Designing a minibinder against interleukin-2

The target was interleukin-2, a cytokine that promotes T-cell growth, from the night monkey Aotus nigriceps.

Target sequence: APTSSSTKKTQLQLEHLLLDLQMLLNGINNYKNPKLTRMLTFKFYMPKKATELKHLQCLEEELKPLEEVLNLAQSKNFHLRDTRDIISNINVLVLELKGSETTFTCEYDDDTATIIEFLNGWITFCQSIISTLT

The site spanned helices and adjoining loops of the target, and included hydrophobic, polar and charged side chains. The binder was a helical protein of 68 residues.

Starting binder sequence: SEEDNAEILSTLKKLKKFLQKRPESAVESKEFLEELRKQAKEEGIVFNPEVEALYDETMKMALELMAQ

Structure prediction before any mutation:
Amino acid sequence: APTSSSTKKTQLQLEHLLLDLQMLLNGINNYKNPKLTRMLTFKFYMPKKATELKHLQCLEEELKPLEEVLNLAQSKNFHLRDTRDIISNINVLVLELKGSETTFTCEYDDDTATIIEFLNGWITFCQSIISTLT
Amino acid sequence: SEEDNAEILSTLKKLKKFLQKRPESAVESKEFLEELRKQAKEEGIVFNPEVEALYDETMKMALELMAQ
Repeated sequence: APTSSSTKKTQLQLEHLLLDLQMLLNGINNYKNPKLTRMLTFKFYMPKKATELKHLQCLEEELKPLEEVLNLAQSKNFHLRDTRDIISNINVLVLELKGSETTFTCEYDDDTATIIEFLNGWITFCQSIISTLT
Repeated sequence: SEEDNAEILSTLKKLKKFLQKRPESAVESKEFLEELRKQAKEEGIVFNPEVEALYDETMKMALELMAQ
């Protein structure tokens, strides 16, 4: 079993990841730019199984496409505040949380997700893992 | 307006880069392009020649990828 210190670190990292994902989702939901609405049709891959920390490899692999789609929405009338910084923070947290298993190959679901479904899916993942740690 | 055309041009450049990196999004990119032109028309925005050229180029890319 993990130590109390290790479990607390993991829980804090997941809470930070959850907040970062929520900030992206809230920014999208509160934005009324037609370009952002159109970008919501772009598709993202979700893992077939996301039940443990190593499955965050699947999130890591989609971070570059995520940043690129969010950049399409940037305009003089809309700036998702610090999008690059938020994505960078998510990347750091995911790398720390997923561990160092270099042989894990992410298996993606055939059905793709919208950006909202993608973000909600990973938010739910974080909440689920946090629940098992508390 | 000239500001509108500059913004549309910037968006088209970003979409072209995105499509080059993620060609499986060709259908979504075509739909994005169609909606962009529709909204520009509704707002009275006339594409200048530079925007028209990039729009046509990006649309051809998307259509070619869809034919694969």

All structures and binding effects described here were predicted by computation, and none was measured experimentally. Each step applied a mutation to the incumbent, the best design so far, and compared the result with it.

1. Phe18→Asn, in the binder's first helix, was predicted to weaken binding. The phenylalanine ring had rested against target Phe42, Glu68 and Val69, whereas the asparagine variant could not be placed reliably on the target. A small polar amide was probably a poor substitute for a ring that covered nonpolar surface. The starting design remained the incumbent.

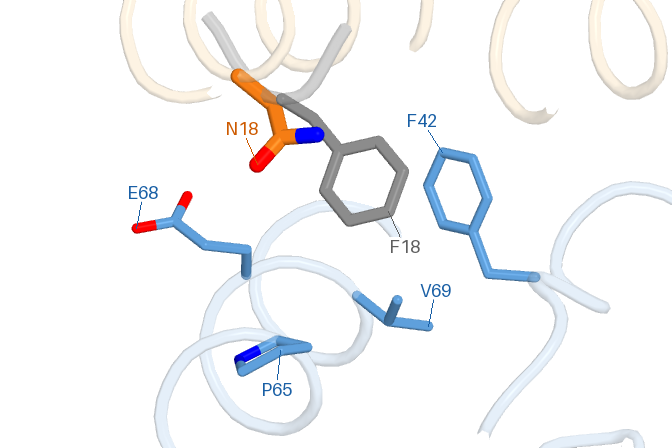
Phe18→Asn, with the old side chain in gray, the new one in orange, and target Phe42, Pro65, Glu68 and Val69 in blue. Each close-up shows one of several predicted models, with close polar atoms joined by dashes; the text goes by what most predictions agree on, which may be fewer bonds.

2. Arg22→Leu, in the loop after the first helix, came out behind in the prediction. Arginine had formed a salt bridge with target Glu62 and lain against target Pro65. With leucine, no dependable binding arrangement emerged. Leucine has neither the charge nor the reach of arginine, and the site may have needed both.

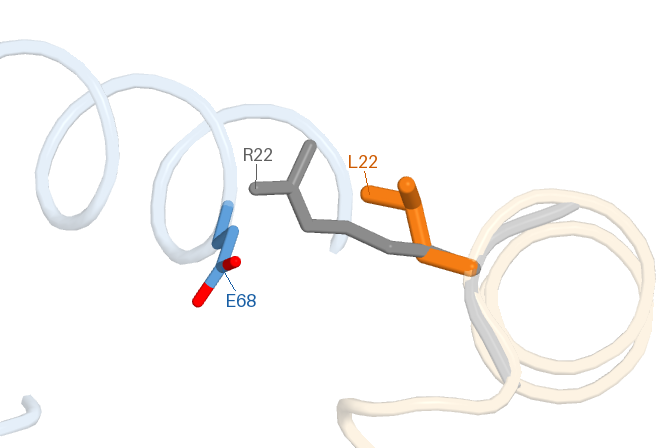
Arg22→Leu near target Glu68, with the old binder superimposed on the new pose.

3. Lys14→Phe, in the first helix, was computed to be unfavorable. Lysine had hydrogen-bonded to the backbone of target Asn71 and touched both that residue and target Leu72. The variant's position on the target was uncertain. A rigid ring cannot donate that hydrogen bond, and it may have fitted poorly where a flexible chain had been.

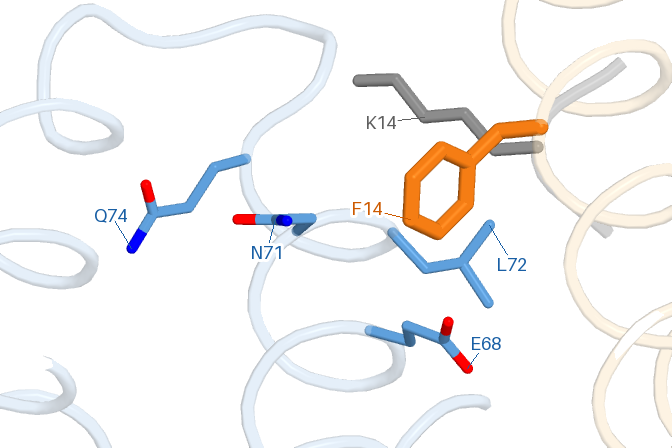
Lys14→Phe beside target Glu68, Asn71, Leu72 and Gln74.

4. Asn48→Ser, in a loop beyond the second helix, was predicted to bind far better and was carried forward. Neither side chain made a consistent contact with the target. Elsewhere, binder Phe18 gained contact with target Pro65 and binder Glu24 hydrogen-bonded to target Tyr45, while binder Lys14 left target Leu72. An indirect effect on the binder's shape was possible, but the contacts did not reveal the cause.

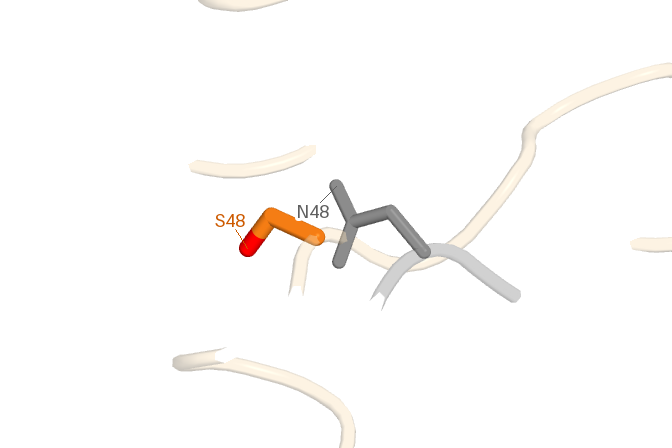
Asn48→Ser, with no target residue near enough to be shown.

5. Ser25→Thr, in the loop between the first two helices, scored far below the incumbent. Serine had sat against target Phe42, but threonine kept no stable contact and the binder shifted. Binder Arg22 lost its salt bridge to target Glu62, and binder Phe18 left target Pro65. New bonds from binder Glu7 to target Lys35 and Ser75 did not compensate. There seemed to be no room for even one extra methyl group.

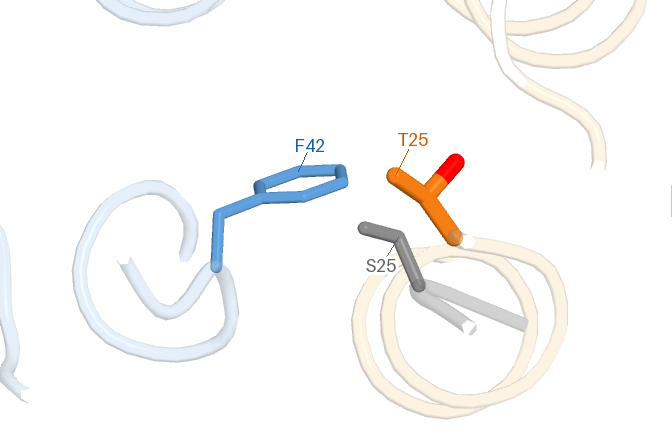
Ser25→Thr next to target Phe42.

6. Gln39→Asp, in the second helix, came out slightly ahead in the prediction and joined Ser48 in the incumbent. Glutamine had leaned on target Lys35, whereas aspartate formed a salt bridge with target Arg38. A negative charge plausibly suited this basic patch, although the loss of a salt bridge between binder Glu28 and target Lys43 may have limited the gain.

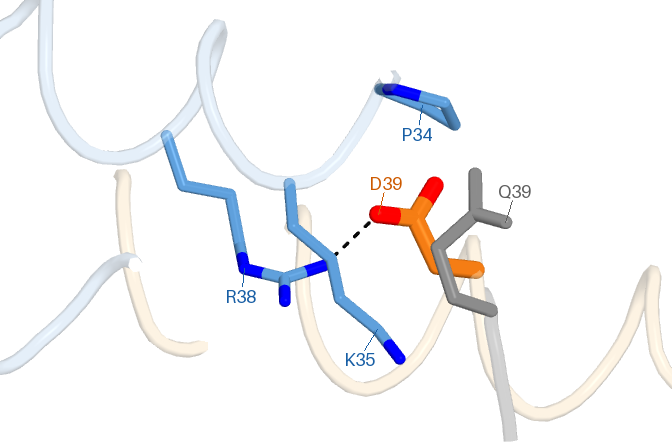
Gln39→Asp with target Pro34, Lys35 and Arg38.

7. Phe18→His was predicted to bind worse. Histidine still touched target Phe42, Pro65 and Glu68, and added a hydrogen bond to Glu68, but it no longer reached target Val69. Binder Arg22 also lost its hydrogen bond to the backbone of target Lys43. As with asparagine, the likely lesson was that nonpolar coverage mattered more here than a polar group.

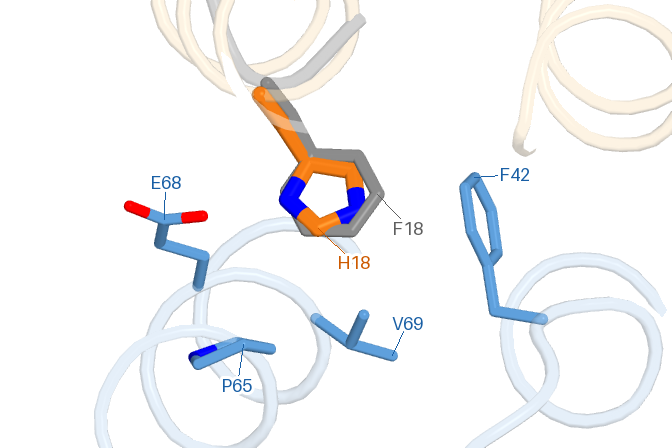
Phe18→His among target Phe42, Pro65, Glu68 and Val69.

8. Ser25→Gln was computed to be strongly unfavorable. Glutamine exchanged serine's contact with target Phe42 for a hydrogen bond to the backbone of target Lys43. Binder Arg22 lost its own bond to that backbone, and binder Phe18 came away from target Pro65 and Val69. The larger side chain appeared to gain its bond at the expense of nearby packing.

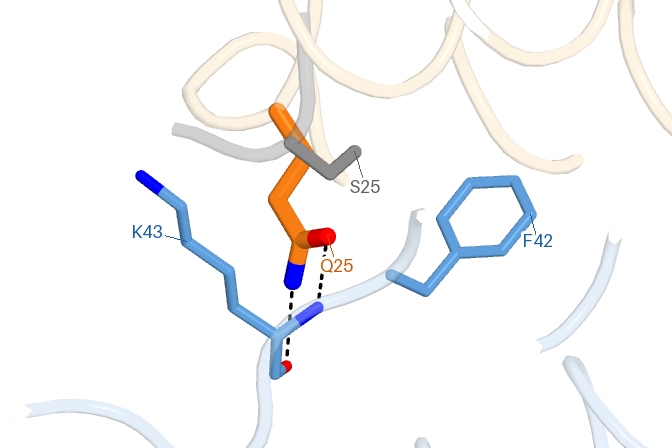
Ser25→Gln alongside target Phe42 and Lys43.

9. Leu15→Val, in the first helix, was predicted to weaken binding greatly. Leucine had spanned target Phe42 and Leu72, and the valine variant had no well-defined placement. Valine is also hydrophobic, but it is shorter and less suited to a helix, so either lost reach or a less stable helix could have been responsible.

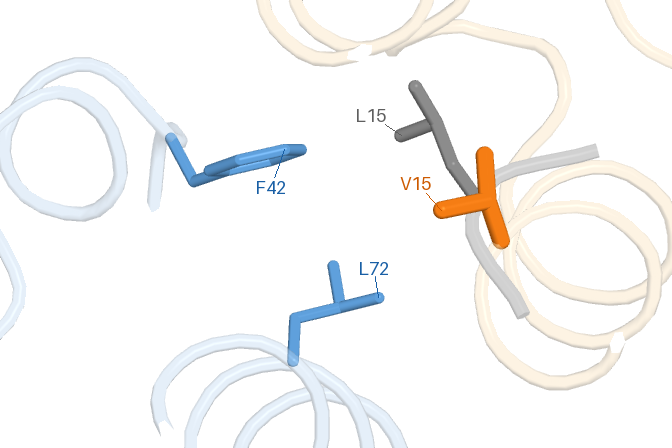
Leu15→Val with target Phe42 and Leu72.

10. Glu28→His, in the second helix, came out far behind in the prediction. Glutamate had lain along target Thr41 and Phe42, while histidine left the structure of the complex in doubt. Its ring may have fitted badly against this target loop, and the mutation also removed a negative charge near target Lys43.

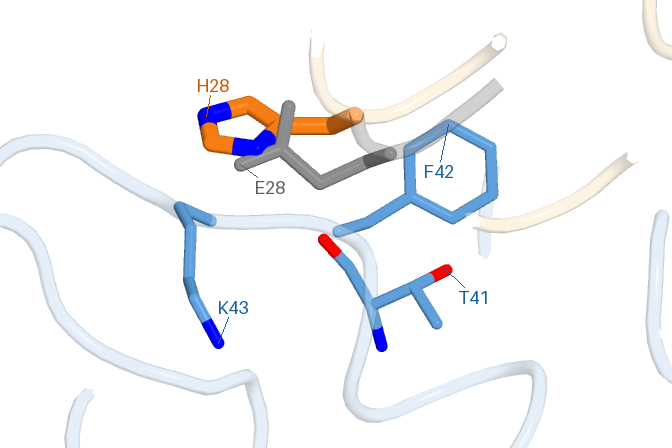
Glu28→His beside target Thr41, Phe42 and Lys43.

11. Glu28→Ser also scored far below the incumbent. Serine touched target Phe42 and hydrogen-bonded to target Thr41, but the neighboring binder loop loosened. Binder Arg22 and Glu24 lost their hydrogen bonds to target Lys43 and Tyr45, respectively, and binder Ser25 left target Phe42. Those losses probably outweighed the new local bonds.

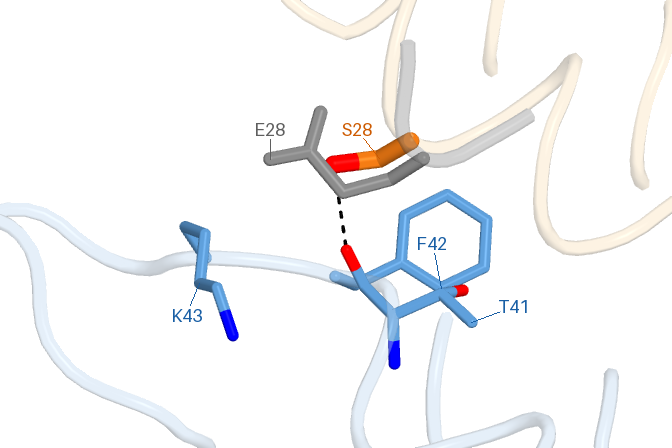
Glu28→Ser beside target Thr41, Phe42 and Lys43.

12. Phe18→Tyr was predicted to bind slightly worse. Tyrosine preserved the ring's contacts with target Phe42, Pro65, Glu68 and Val69, which may explain why it cost less than asparagine or histidine. However, the hydrogen bonds from binder Arg22 to the target Lys43 backbone and from binder Glu24 to target Tyr45 disappeared, perhaps as the interface adjusted to the added hydroxyl.

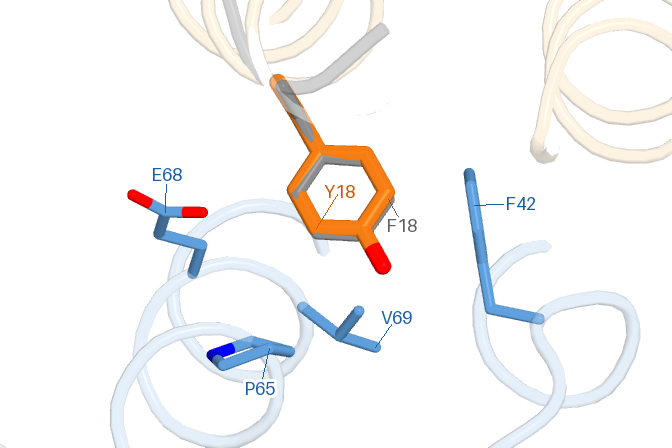
Phe18→Tyr among target Phe42, Pro65, Glu68 and Val69.

13. Leu36→Glu, in the second helix, was computed to be unfavorable. Leucine had rested against target Arg38. Glutamate formed a salt bridge with that arginine and touched target Lys35, but binder Leu15 lost contact with target Phe42. The leucine at position 36 may have supported the binder's hydrophobic face in a way that added charge pairing could not replace.

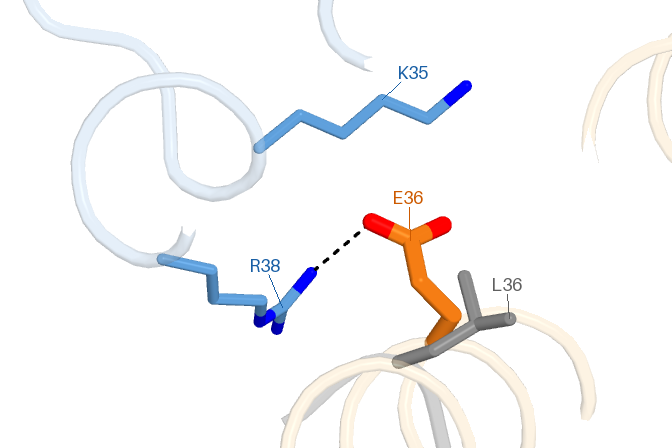
Leu36→Glu near target Lys35 and Arg38.

14. Asp39→Met was predicted to strengthen binding slightly, giving a new incumbent with Met39 and Ser48. The aspartate's salt bridge to target Arg38 gave way to contact with the target's own Met39, which binder Phe32 now touched as well. Binder Glu35 took over the pairing with target Arg38, and binder Glu28 regained its salt bridge to target Lys43. Methionine seemed to extend the hydrophobic interface while a neighbor satisfied the charge.

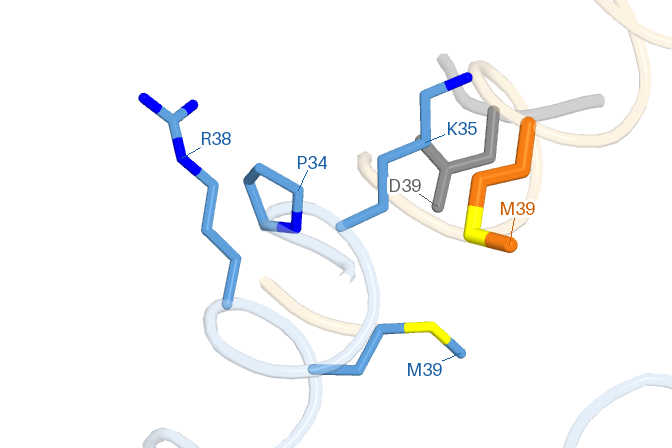
Binder Asp39→Met with target Pro34, Lys35, Arg38 and Met39.

15. Glu28→Asp scored about level with the incumbent and was not adopted. Aspartate stayed against target Thr41 and Phe42, and hydrogen bonds with target Thr41 and the Lys43 backbone replaced the salt bridge to Lys43. The second helix gained contacts while binder Arg22 and Glu24 lost hydrogen bonds. Serine had lost the same bonds and fared far worse, which suggested that the negative charge at position 28 mattered in itself.

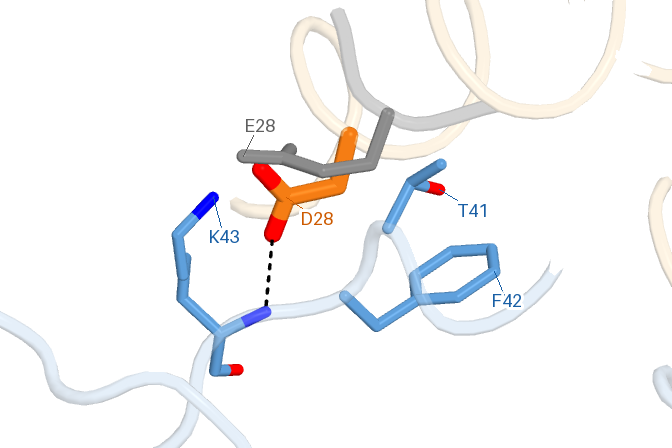
Glu28→Asp beside target Thr41, Phe42 and Lys43.

16. Glu24→His, in the loop between the first two helices, was predicted to bind far worse. Like glutamate, histidine touched target Tyr45 and hydrogen-bonded to it. Farther away, binder Glu7 left target Ser75 and binder Glu35 lost its salt bridge to target Arg38, while other contacts formed. These changes did not readily explain so large a drop, though the lost negative charge may have contributed.

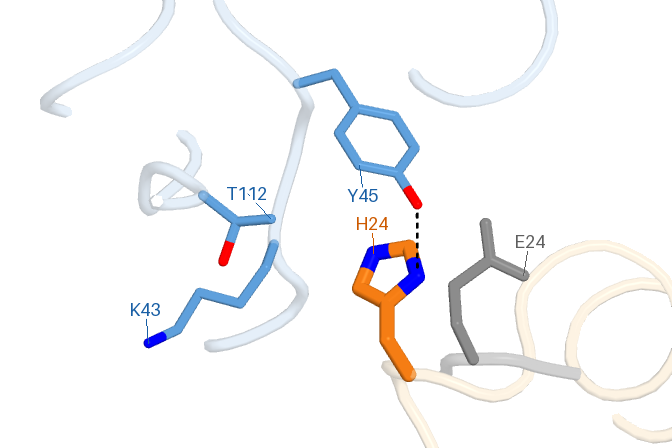
Glu24→His with target Lys43, Tyr45 and Thr112.

17. Ser25→Val came out far behind in the prediction. Valine kept contact with target Phe42, but the binder moved, separating its Leu15 from target Phe42 and its Phe18 from target Pro65 and Val69. Together with the threonine and glutamine results, this pointed to size as the constraint, whether the added bulk was polar or not.

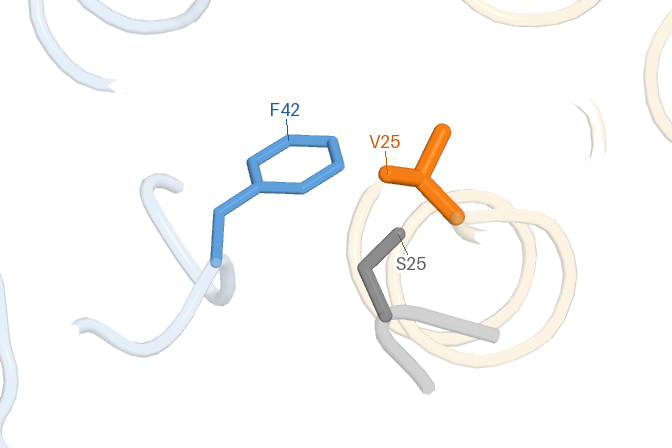
Ser25→Val next to target Phe42.

The best design overall was the incumbent from step 14, which carried Gln39→Met + Asn48→Ser relative to the start. It was predicted to bind far better than the starting design, and its interface was modelled with confidence.

Final binder sequence: SEEDNAEILSTLKKLKKFLQKRPESAVESKEFLEELRKMAKEEGIVFSPEVEALYDETMKMALELMAQ

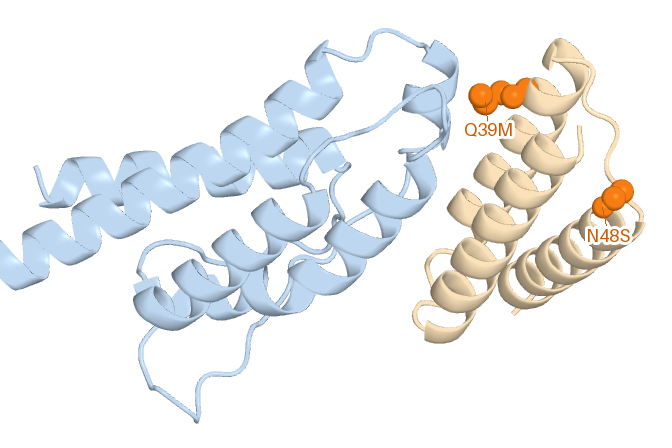
The final complex, with the target in pale blue, the binder in pale orange, and the side chains changed by Gln39→Met + Asn48→Ser as orange spheres.

The predictions favored a binder that surrounded target Phe42 with its Leu15, Phe18, Ser25, Glu28 and Phe32, with Leu15 and Phe32 also covering target Leu72. Among the side chains tried, they preferred the longer leucine at binder position 15, a nonpolar aromatic ring at 18, a small serine at 25 and an acid of either length at 28. Methionine at 39 added a modest hydrophobic extension, while serine at 48 gave the largest computed gain without a lasting target contact of its own.

Around that center, the favored design paired complementary charges: binder Asp4, Lys21, Arg22, Glu28, Glu35 and Glu42 met target Lys76, Glu68, Glu62, Lys43, Arg38 and Lys35, respectively, although most of these pairs were not tested individually. The predictions also favored keeping binder Glu24 against target Tyr45. They argued against extra bulk at binder position 25, polar groups at 18, an acid at 36, histidine at 24 or 28, and the hydrophobic replacements tried at 14 and 22. New hydrogen bonds or salt bridges brought no predicted net benefit when binder Leu15 or Phe18 lost packing at the same time.